The target was a rhodanese domain-containing protein from a Vulcanimicrobiota bacterium.

Target sequence: MPRTSITAEELRNAAPNSVTLIDVRAKPDKQQLRGARRYDPEKLMKAEELDLPLPHDGPLVLYCGHGNSSAKLAERFRDAGFLNALYLEGGYAAAEEAGLPLEELSQEQPIPGEPDAGIKRI

Starting nanobody, numbered sequentially along the chain: QVQLVESGGGLVQAGGSLRLSCAASGSTISDYVVGWYRQAPGKQREVVATSNYDGKTYYADSVKGRFTISRDNDKNTVDLQMNNLKPEDTADYYCRAQRFVTGGIFADYWGQGTQVTVSS

Predicted structure:
Amino acid sequence: MPRTSITAEELRNAAPNSVTLIDVRAKPDKQQLRGARRYDPEKLMKAEELDLPLPHDGPLVLYCGHGNSSAKLAERFRDAGFLNALYLEGGYAAAEEAGLPLEELSQEQPIPGEPDAGIKRI
Amino acid sequence: QVQLVESGGGLVQAGGSLRLSCAASGSTISDYVVGWYRQAPGKQREVVATSNYDGKTYYADSVKGRFTISRDNDKNTVDLQMNNLKPEDTADYYCRAQRFVTGGIFADYWGQGTQVTVSS
């Protein structure tokens, strides 16, 4: 069976820069996983297309707070052509417990073609 | 370890059809995301079509309705049926197989490519 998720232990053991981390927590506190790109999960679910400046060539690992909501977004990414999109089991909480590197929150990334932004993308 | 060998490329007139085939060996592709990519001279390699284990597919906008990807897990092959070909489809076509494996390893294999030329 092909995998749709990754554990925090597997992520910690992954080769450096072998995955792209996507933070989809609606209300993050002060920190994120190091190197993660942040997107608003509600805007991602509402976007007509996911034409994002993200690599299609390697795995994207989406994480939310505890891992429940990121599975649906990972499926949305796969439907949009990011067929190697995975979600982090146990979310940010599991990654923090496993000792993955953390950093201060980065700026939330824009979503091109967002319907309520009035931008004609595509 | 997976080895991928493409075949079926050639010269075809615009409006014609070709079927590309990718034969995999060394491991079954049933657990892989498989796909076809292309690279025209002077351009970056781009996705054409992909297929995963649960039947989901993706097609680039430029080929939707004209190209069909199919996989056969029993024959360990991935085919691309290309209909209504246009000169813009001229490129080297590459087969790719990808999956995430246990232990944090991302398996990612490419074939050597097959040339498709569409004359006007």
């Amino acid at each position: 069976m092909p995998r749709t998720s990754i554990t925090a232990e597997e992520l910690r053991n992954a080769a450096p820069n072998s995955v792209t981390l996507i933070d989809v927590r609606a209300k993050p506190d002060k920190q994120q996983l190091r190197g993660a790109r942040r997107y608003d999960p509600e805007k991602l679910m509402k976007a007509e297309e996911l034409d994002l400046p993200l690599p299609h060539d390697g795995p994207l690992v989406l994480y939310c707070g505890h891992g429940n909501s990121s599975a649906k977004l990972a499926e949305r990414f796969r439907d949009a052509g990011f067929l190697n999109a995975l979600y982090l089991e146990g979310g940010y909480a599991a990654a923090e417990e496993a000792g993955l590197p953390l950093e201060e929150l980065s700026q939330e990334q824009p979503i091109p073609g967002e319907p309520d932004a009035g931008i004609k993308r595509i | 370890q997976v080895q991928l060998v493409e075949s079926g490329g050639g010269l075809v007139q615009a409006g014609g059809s070709l079927r590309l085939s990718c034969a995999a060996s060394g491991s079954t592709i049933s657990d892989y995301v498989v796909g076809w990519y292309r690279q025209a001279p002077g351009k970056q390699r781009e996705v054409v079509a992909t297929s995963n284990y649960d039947g989901k597919t993706y097609y680039a906008d430029s080929v939707k309705g004209r190209f069909t990807i199919s996989r056969d897990n029993d024959k360990n092959t991935v085919d691309l049926q290309m209909n209504n070909l246009k000169p813009e489809d001229t490129a080297d076509y590459y087969c790719r197989a990808q999956r995430f494996v246990t232990g944090g390893i991302f398996a990612d294999y490419w074939g050597q490519g097959t040339q498709v030329t569409v004359s006007s």

All structures and outcomes described here were computed, and none rests on a binding measurement.

Round 1 made the nanobody substitutions R96G+F100H in CDR3, which were predicted to weaken binding. Neither the starting design nor the variant could be placed reliably on the target, so no contact explained the difference. The starting design remained the baseline.

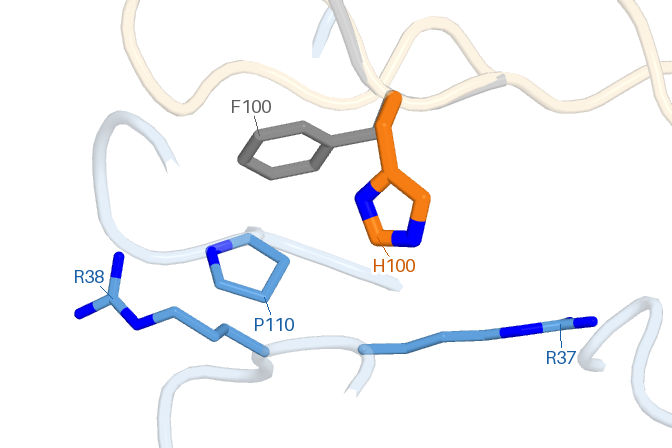
F100H near target R37, R38 and P110, with the earlier binder overlaid on the new pose, the old side chain in gray, the new one in orange and target residues in blue. In every panel, a dashed line is a polar contact in that particular model; the description keeps to bonds found in a majority of the models.

In round 2, D31F+Y58N was predicted to weaken binding and was dropped. It added an aromatic ring to CDR1 and removed one from CDR2, but the binding mode stayed too uncertain to interpret.

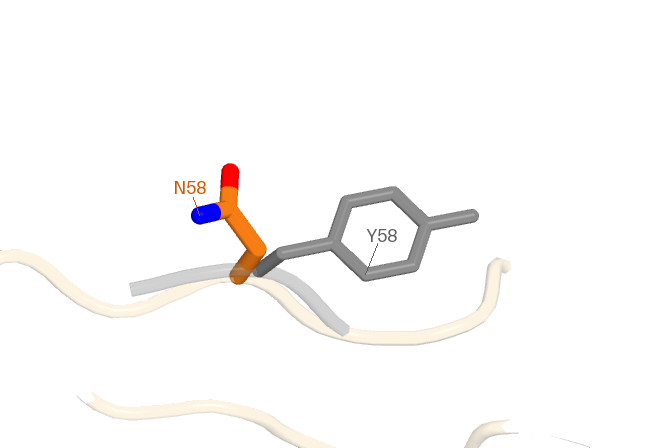
Y58N, with the earlier binder overlaid on the new pose and no target residue near enough to draw.

Weaker binding was predicted for D31L+F106K in round 3. Removing an acid from CDR1 and placing a positive charge in CDR3 still left the complex poorly defined, and the baseline stood.

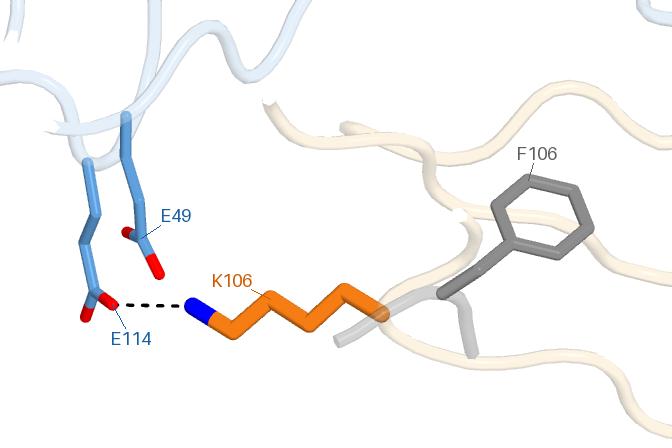
F106K near target E49 and E114, with the earlier binder overlaid on the new pose.

Round 4 introduced F100L+T102S in CDR3, which was predicted to strengthen binding greatly. A defined interface emerged, with L100 resting against target R3 and I6 and S102 only brushing target R3 and E10. Leucine may fit the nonpolar surface of I6 and the arginine's hydrocarbon stem better than a rigid ring, although the two substitutions were not tested apart. This design became the baseline.

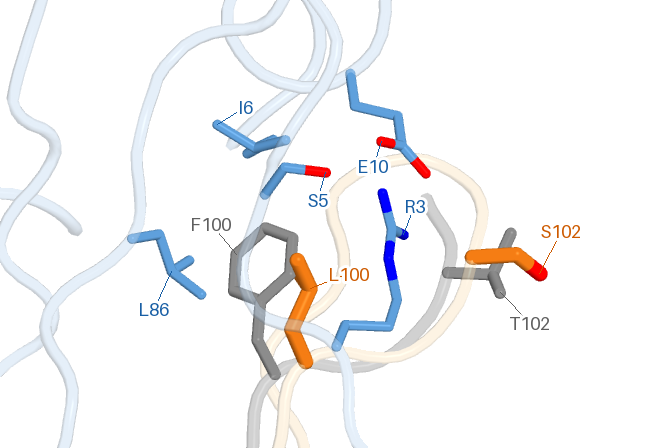
F100L+T102S with target R3, S5, I6, E10 and L86.

N52Y+G103P, in round 5, was predicted to weaken binding sharply. In the baseline, N52 lay against target L83 and hydrogen-bonded to its backbone, while the backbone of G103 bonded to target E10. The variant had no dependable placement and was discarded. Tyrosine may have been too bulky, and proline restricts the loop and lacks a backbone NH, so either could have been responsible.

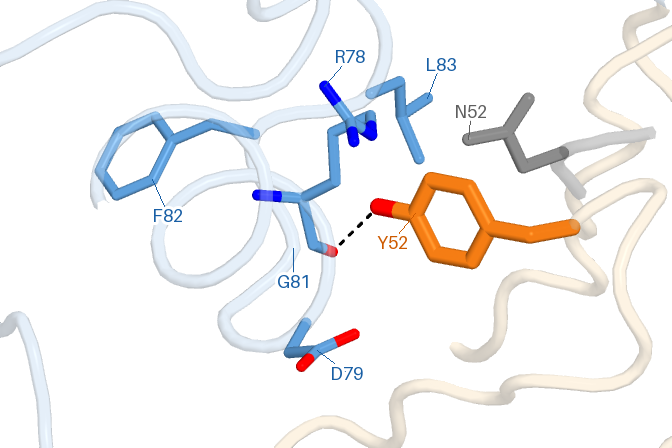
N52Y with target R78, D79, G81, F82 and L83.

For K56R in round 6, the prediction was much stronger binding. The CDR2 lysine had leaned on target R78 and D79 and formed a salt bridge with D79. Arginine kept these contacts and added a salt bridge to target E75, probably because its longer reach and broad guanidinium group could span both acids. The gain came despite the nearby positive charge of target R78 and the loss of a salt bridge between binder R96 and target D57. K56R joined the baseline.

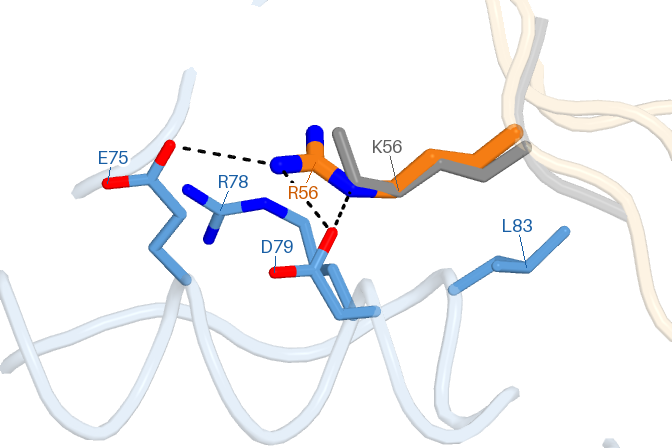
K56R with target E75, R78, D79 and L83.

Round 7 tested R56S+G103N, and predicted binding weakened greatly. The short, neutral S56 lost the salt bridges to target E75 and D79 and merely grazed D79. N103 lost the backbone hydrogen bond to target E10, retaining only marginal contact with E10 and N13. The result was consistent with a need for positive charge at position 56, though both losses may have contributed. The baseline was kept.

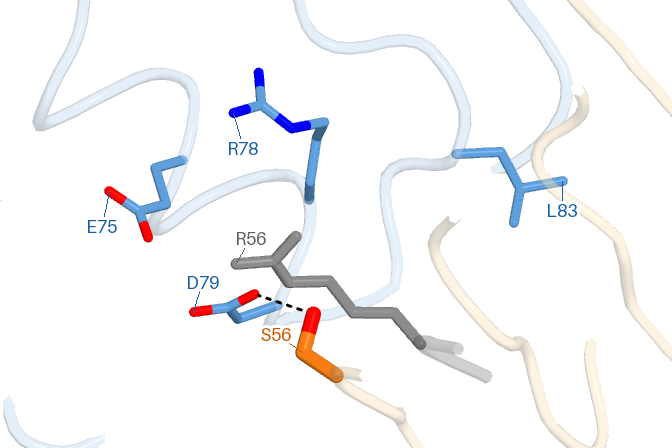
R56S with target E75, R78, D79 and L83.

In round 8, S51R+Y58K was predicted to weaken binding severely and was not retained. S51 had been at the fringe of target L83, and Y58 had lain against target H56 and G81. With long, charged side chains at both CDR2 positions, the nanobody no longer had a reliable placement. Crowding at 51 and loss of the ring at 58 were both plausible causes.

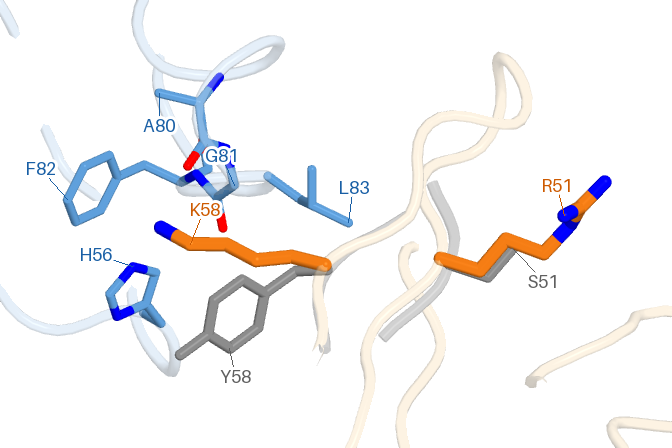
S51R+Y58K with target H56, A80, G81, F82 and L83, the variant overlaid on the earlier design's pose.

A large loss of binding was predicted for Y53E+Y58V in round 9. E53 still met target P2 but lacked the tyrosine's hydrogen bond to the backbone of target R3. V58 contacted target G81 and L83 but no longer reached H56. Smaller side chains probably covered these surfaces less well than the rings had. Binder R96 regained its salt bridge to target D57, which did not compensate, and the baseline stood.

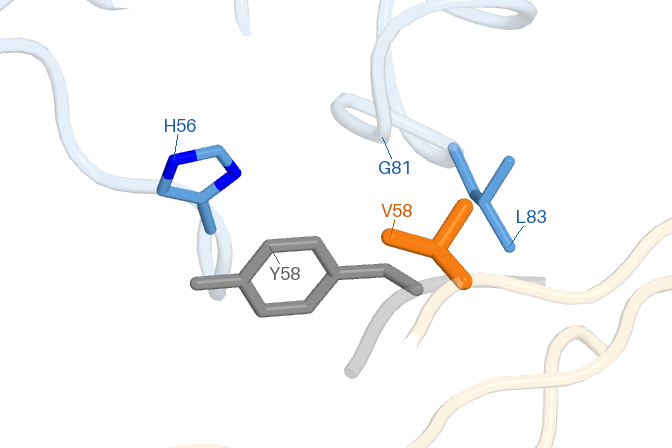
Y58V with target H56, G81 and L83.

Round 10 made the single substitution S51P, which was predicted to weaken binding greatly. The faint contact with target L83 disappeared, but most changes lay elsewhere. Binder D31, N52 and R56 lost their packing against target P2, L83 and R78, respectively. Binder V33 met target P2, T50 met L83, and the acidic D54 moved close to the like-charged target E75. This spread suggested that serine mattered for the shape of CDR2, which proline distorted. S51 was retained.

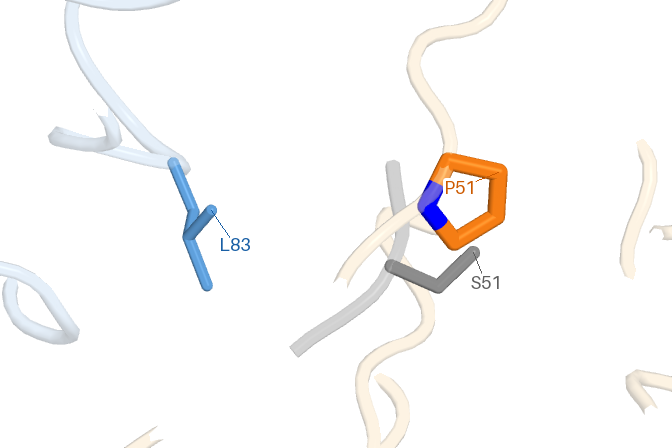
S51P with target L83.

Y53W+D54E, in round 11, was predicted to strengthen binding. W53 gave up the hydrogen bond to the backbone of target R3, but its larger ring lay against target T4 as well as P2. D54 had made no lasting contact, whereas E54, one methylene longer, rested against target R78 and formed a salt bridge with it. Either change could have supplied the gain, which came despite a lost hydrogen bond between binder Q98 and target N84. Both entered the baseline.

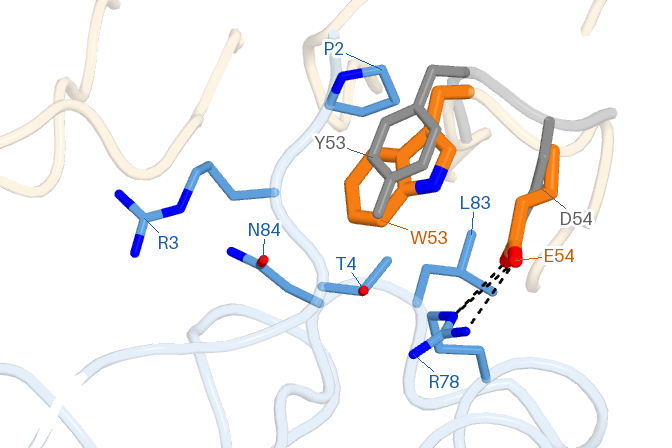
Y53W+D54E with target P2, R3, T4, R78, L83 and N84.

In round 12, the prediction for Y58F+G103S was weaker binding. F58 preserved the tyrosine's contacts with target H56, G81 and L83, while S103 lost the backbone hydrogen bond to target E10. That pointed toward position 103, without excluding a role for the tyrosine hydroxyl. At target D57, binder Y37 gained a hydrogen bond and R96 exchanged its bond to the backbone for a salt bridge. The pair was dropped.

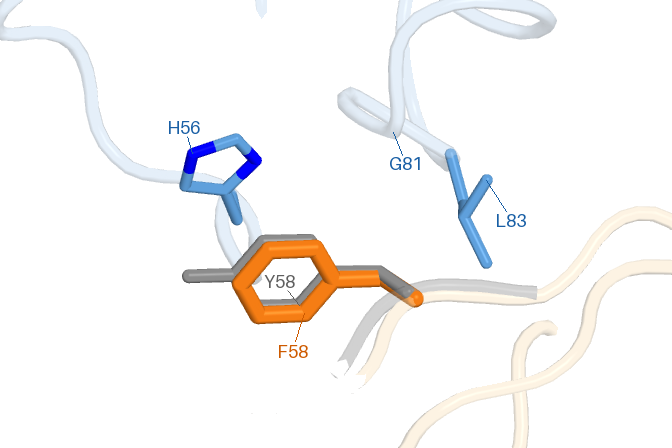
Y58F with target H56, G81 and L83.

Round 13 combined D31W+L100Q and was predicted to weaken binding. W31 still touched target M1 and P2 but lost the aspartate's hydrogen bond to the M1 backbone. Q100 bonded to the backbone of target S5 in place of the leucine's contacts with R3 and I6. The new polar bond apparently did not repay these losses, and the baseline was unchanged.

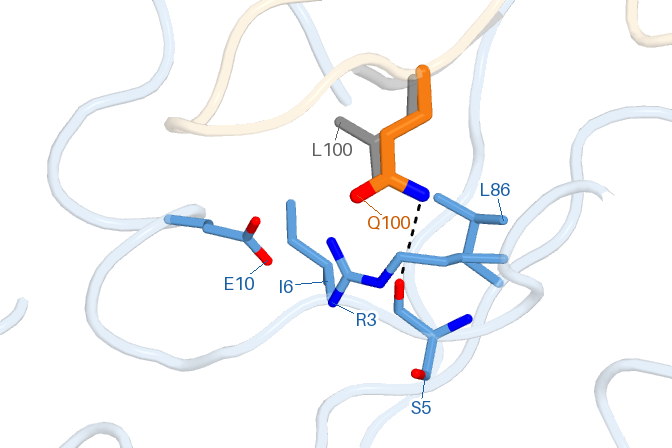
L100Q with target R3, S5, I6, E10 and L86.

Much weaker binding was predicted for Q98E+G103I in round 14. Q98 had hydrogen-bonded to the backbone of target D57, whereas E98 bonded to target N84 instead. Glutamate lacks the amide donor and may have been repelled by D57. I103 kept the backbone bond to target E10, so any cost there arose otherwise, perhaps from bulk or reduced flexibility. Binder D31 also lost its hold on target M1, and W53 its contact with T4. Neither substitution was kept.

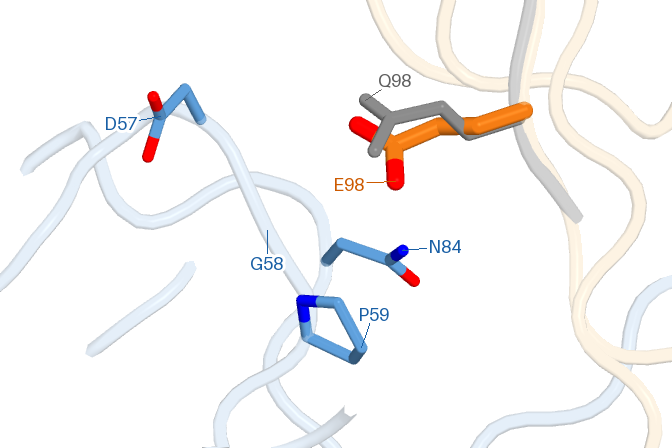
Q98E with target D57, G58, P59 and N84.

Round 15 tested S51I+R96Y, which was predicted to weaken binding markedly. Isoleucine, like serine, only skimmed target L83, and Y96 made no stable contact. Both the R96 and Q98 hydrogen bonds to the backbone of target D57 were lost, which probably outweighed new contacts of binder W53 with target R78 and Q98 with N84. The baseline was retained.

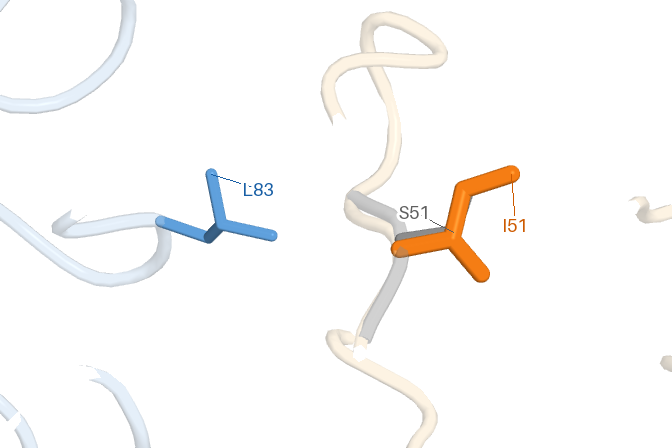
S51I with target L83.

The best design was the round 11 baseline, carrying Y53W+D54E+K56R+F100L+T102S. It had a confidently modelled interface and was predicted to bind far more strongly than the starting nanobody.

Final sequence: QVQLVESGGGLVQAGGSLRLSCAASGSTISDYVVGWYRQAPGKQREVVATSNWEGRTYYADSVKGRFTISRDNDKNTVDLQMNNLKPEDTADYYCRAQRLVSGGIFADYWGQGTQVTVSS

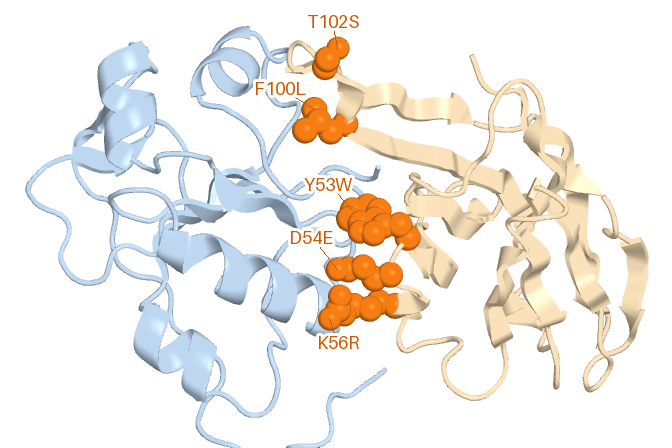
The final complex, with the target in pale blue, the binder in pale orange and side chains that differ from the start as orange spheres.

Overall, the predictions favored complementary charges along the target helix bearing E75, R78 and D79. Arginine at binder position 56 bridged both acids and was the only gain traced to a single substitution, while glutamate at 54 reached R78. Near the target's N-terminus they favored leucine at 100 against R3 and I6, a large aromatic at 53 over P2 and T4, and aspartate at 31 bonding to the M1 backbone.

Binder N52, R96 and Q98 supplied hydrogen bonds to the target backbone at L83 and D57, and the ring of Y58 covered target H56, G81 and L83. Binder V33 lay against target L83 and N84, Y37 against D57, and F106 against I6, V19, P59 and L86.

The predictions disfavored proline at binder position 51. On the less certain evidence of paired substitutions, they also disfavored bulk at 51 or 52, replacing glycine at 103, losing the charge at 56 or the rings at 53 and 58, an acid at 98 and a polar side chain at 100.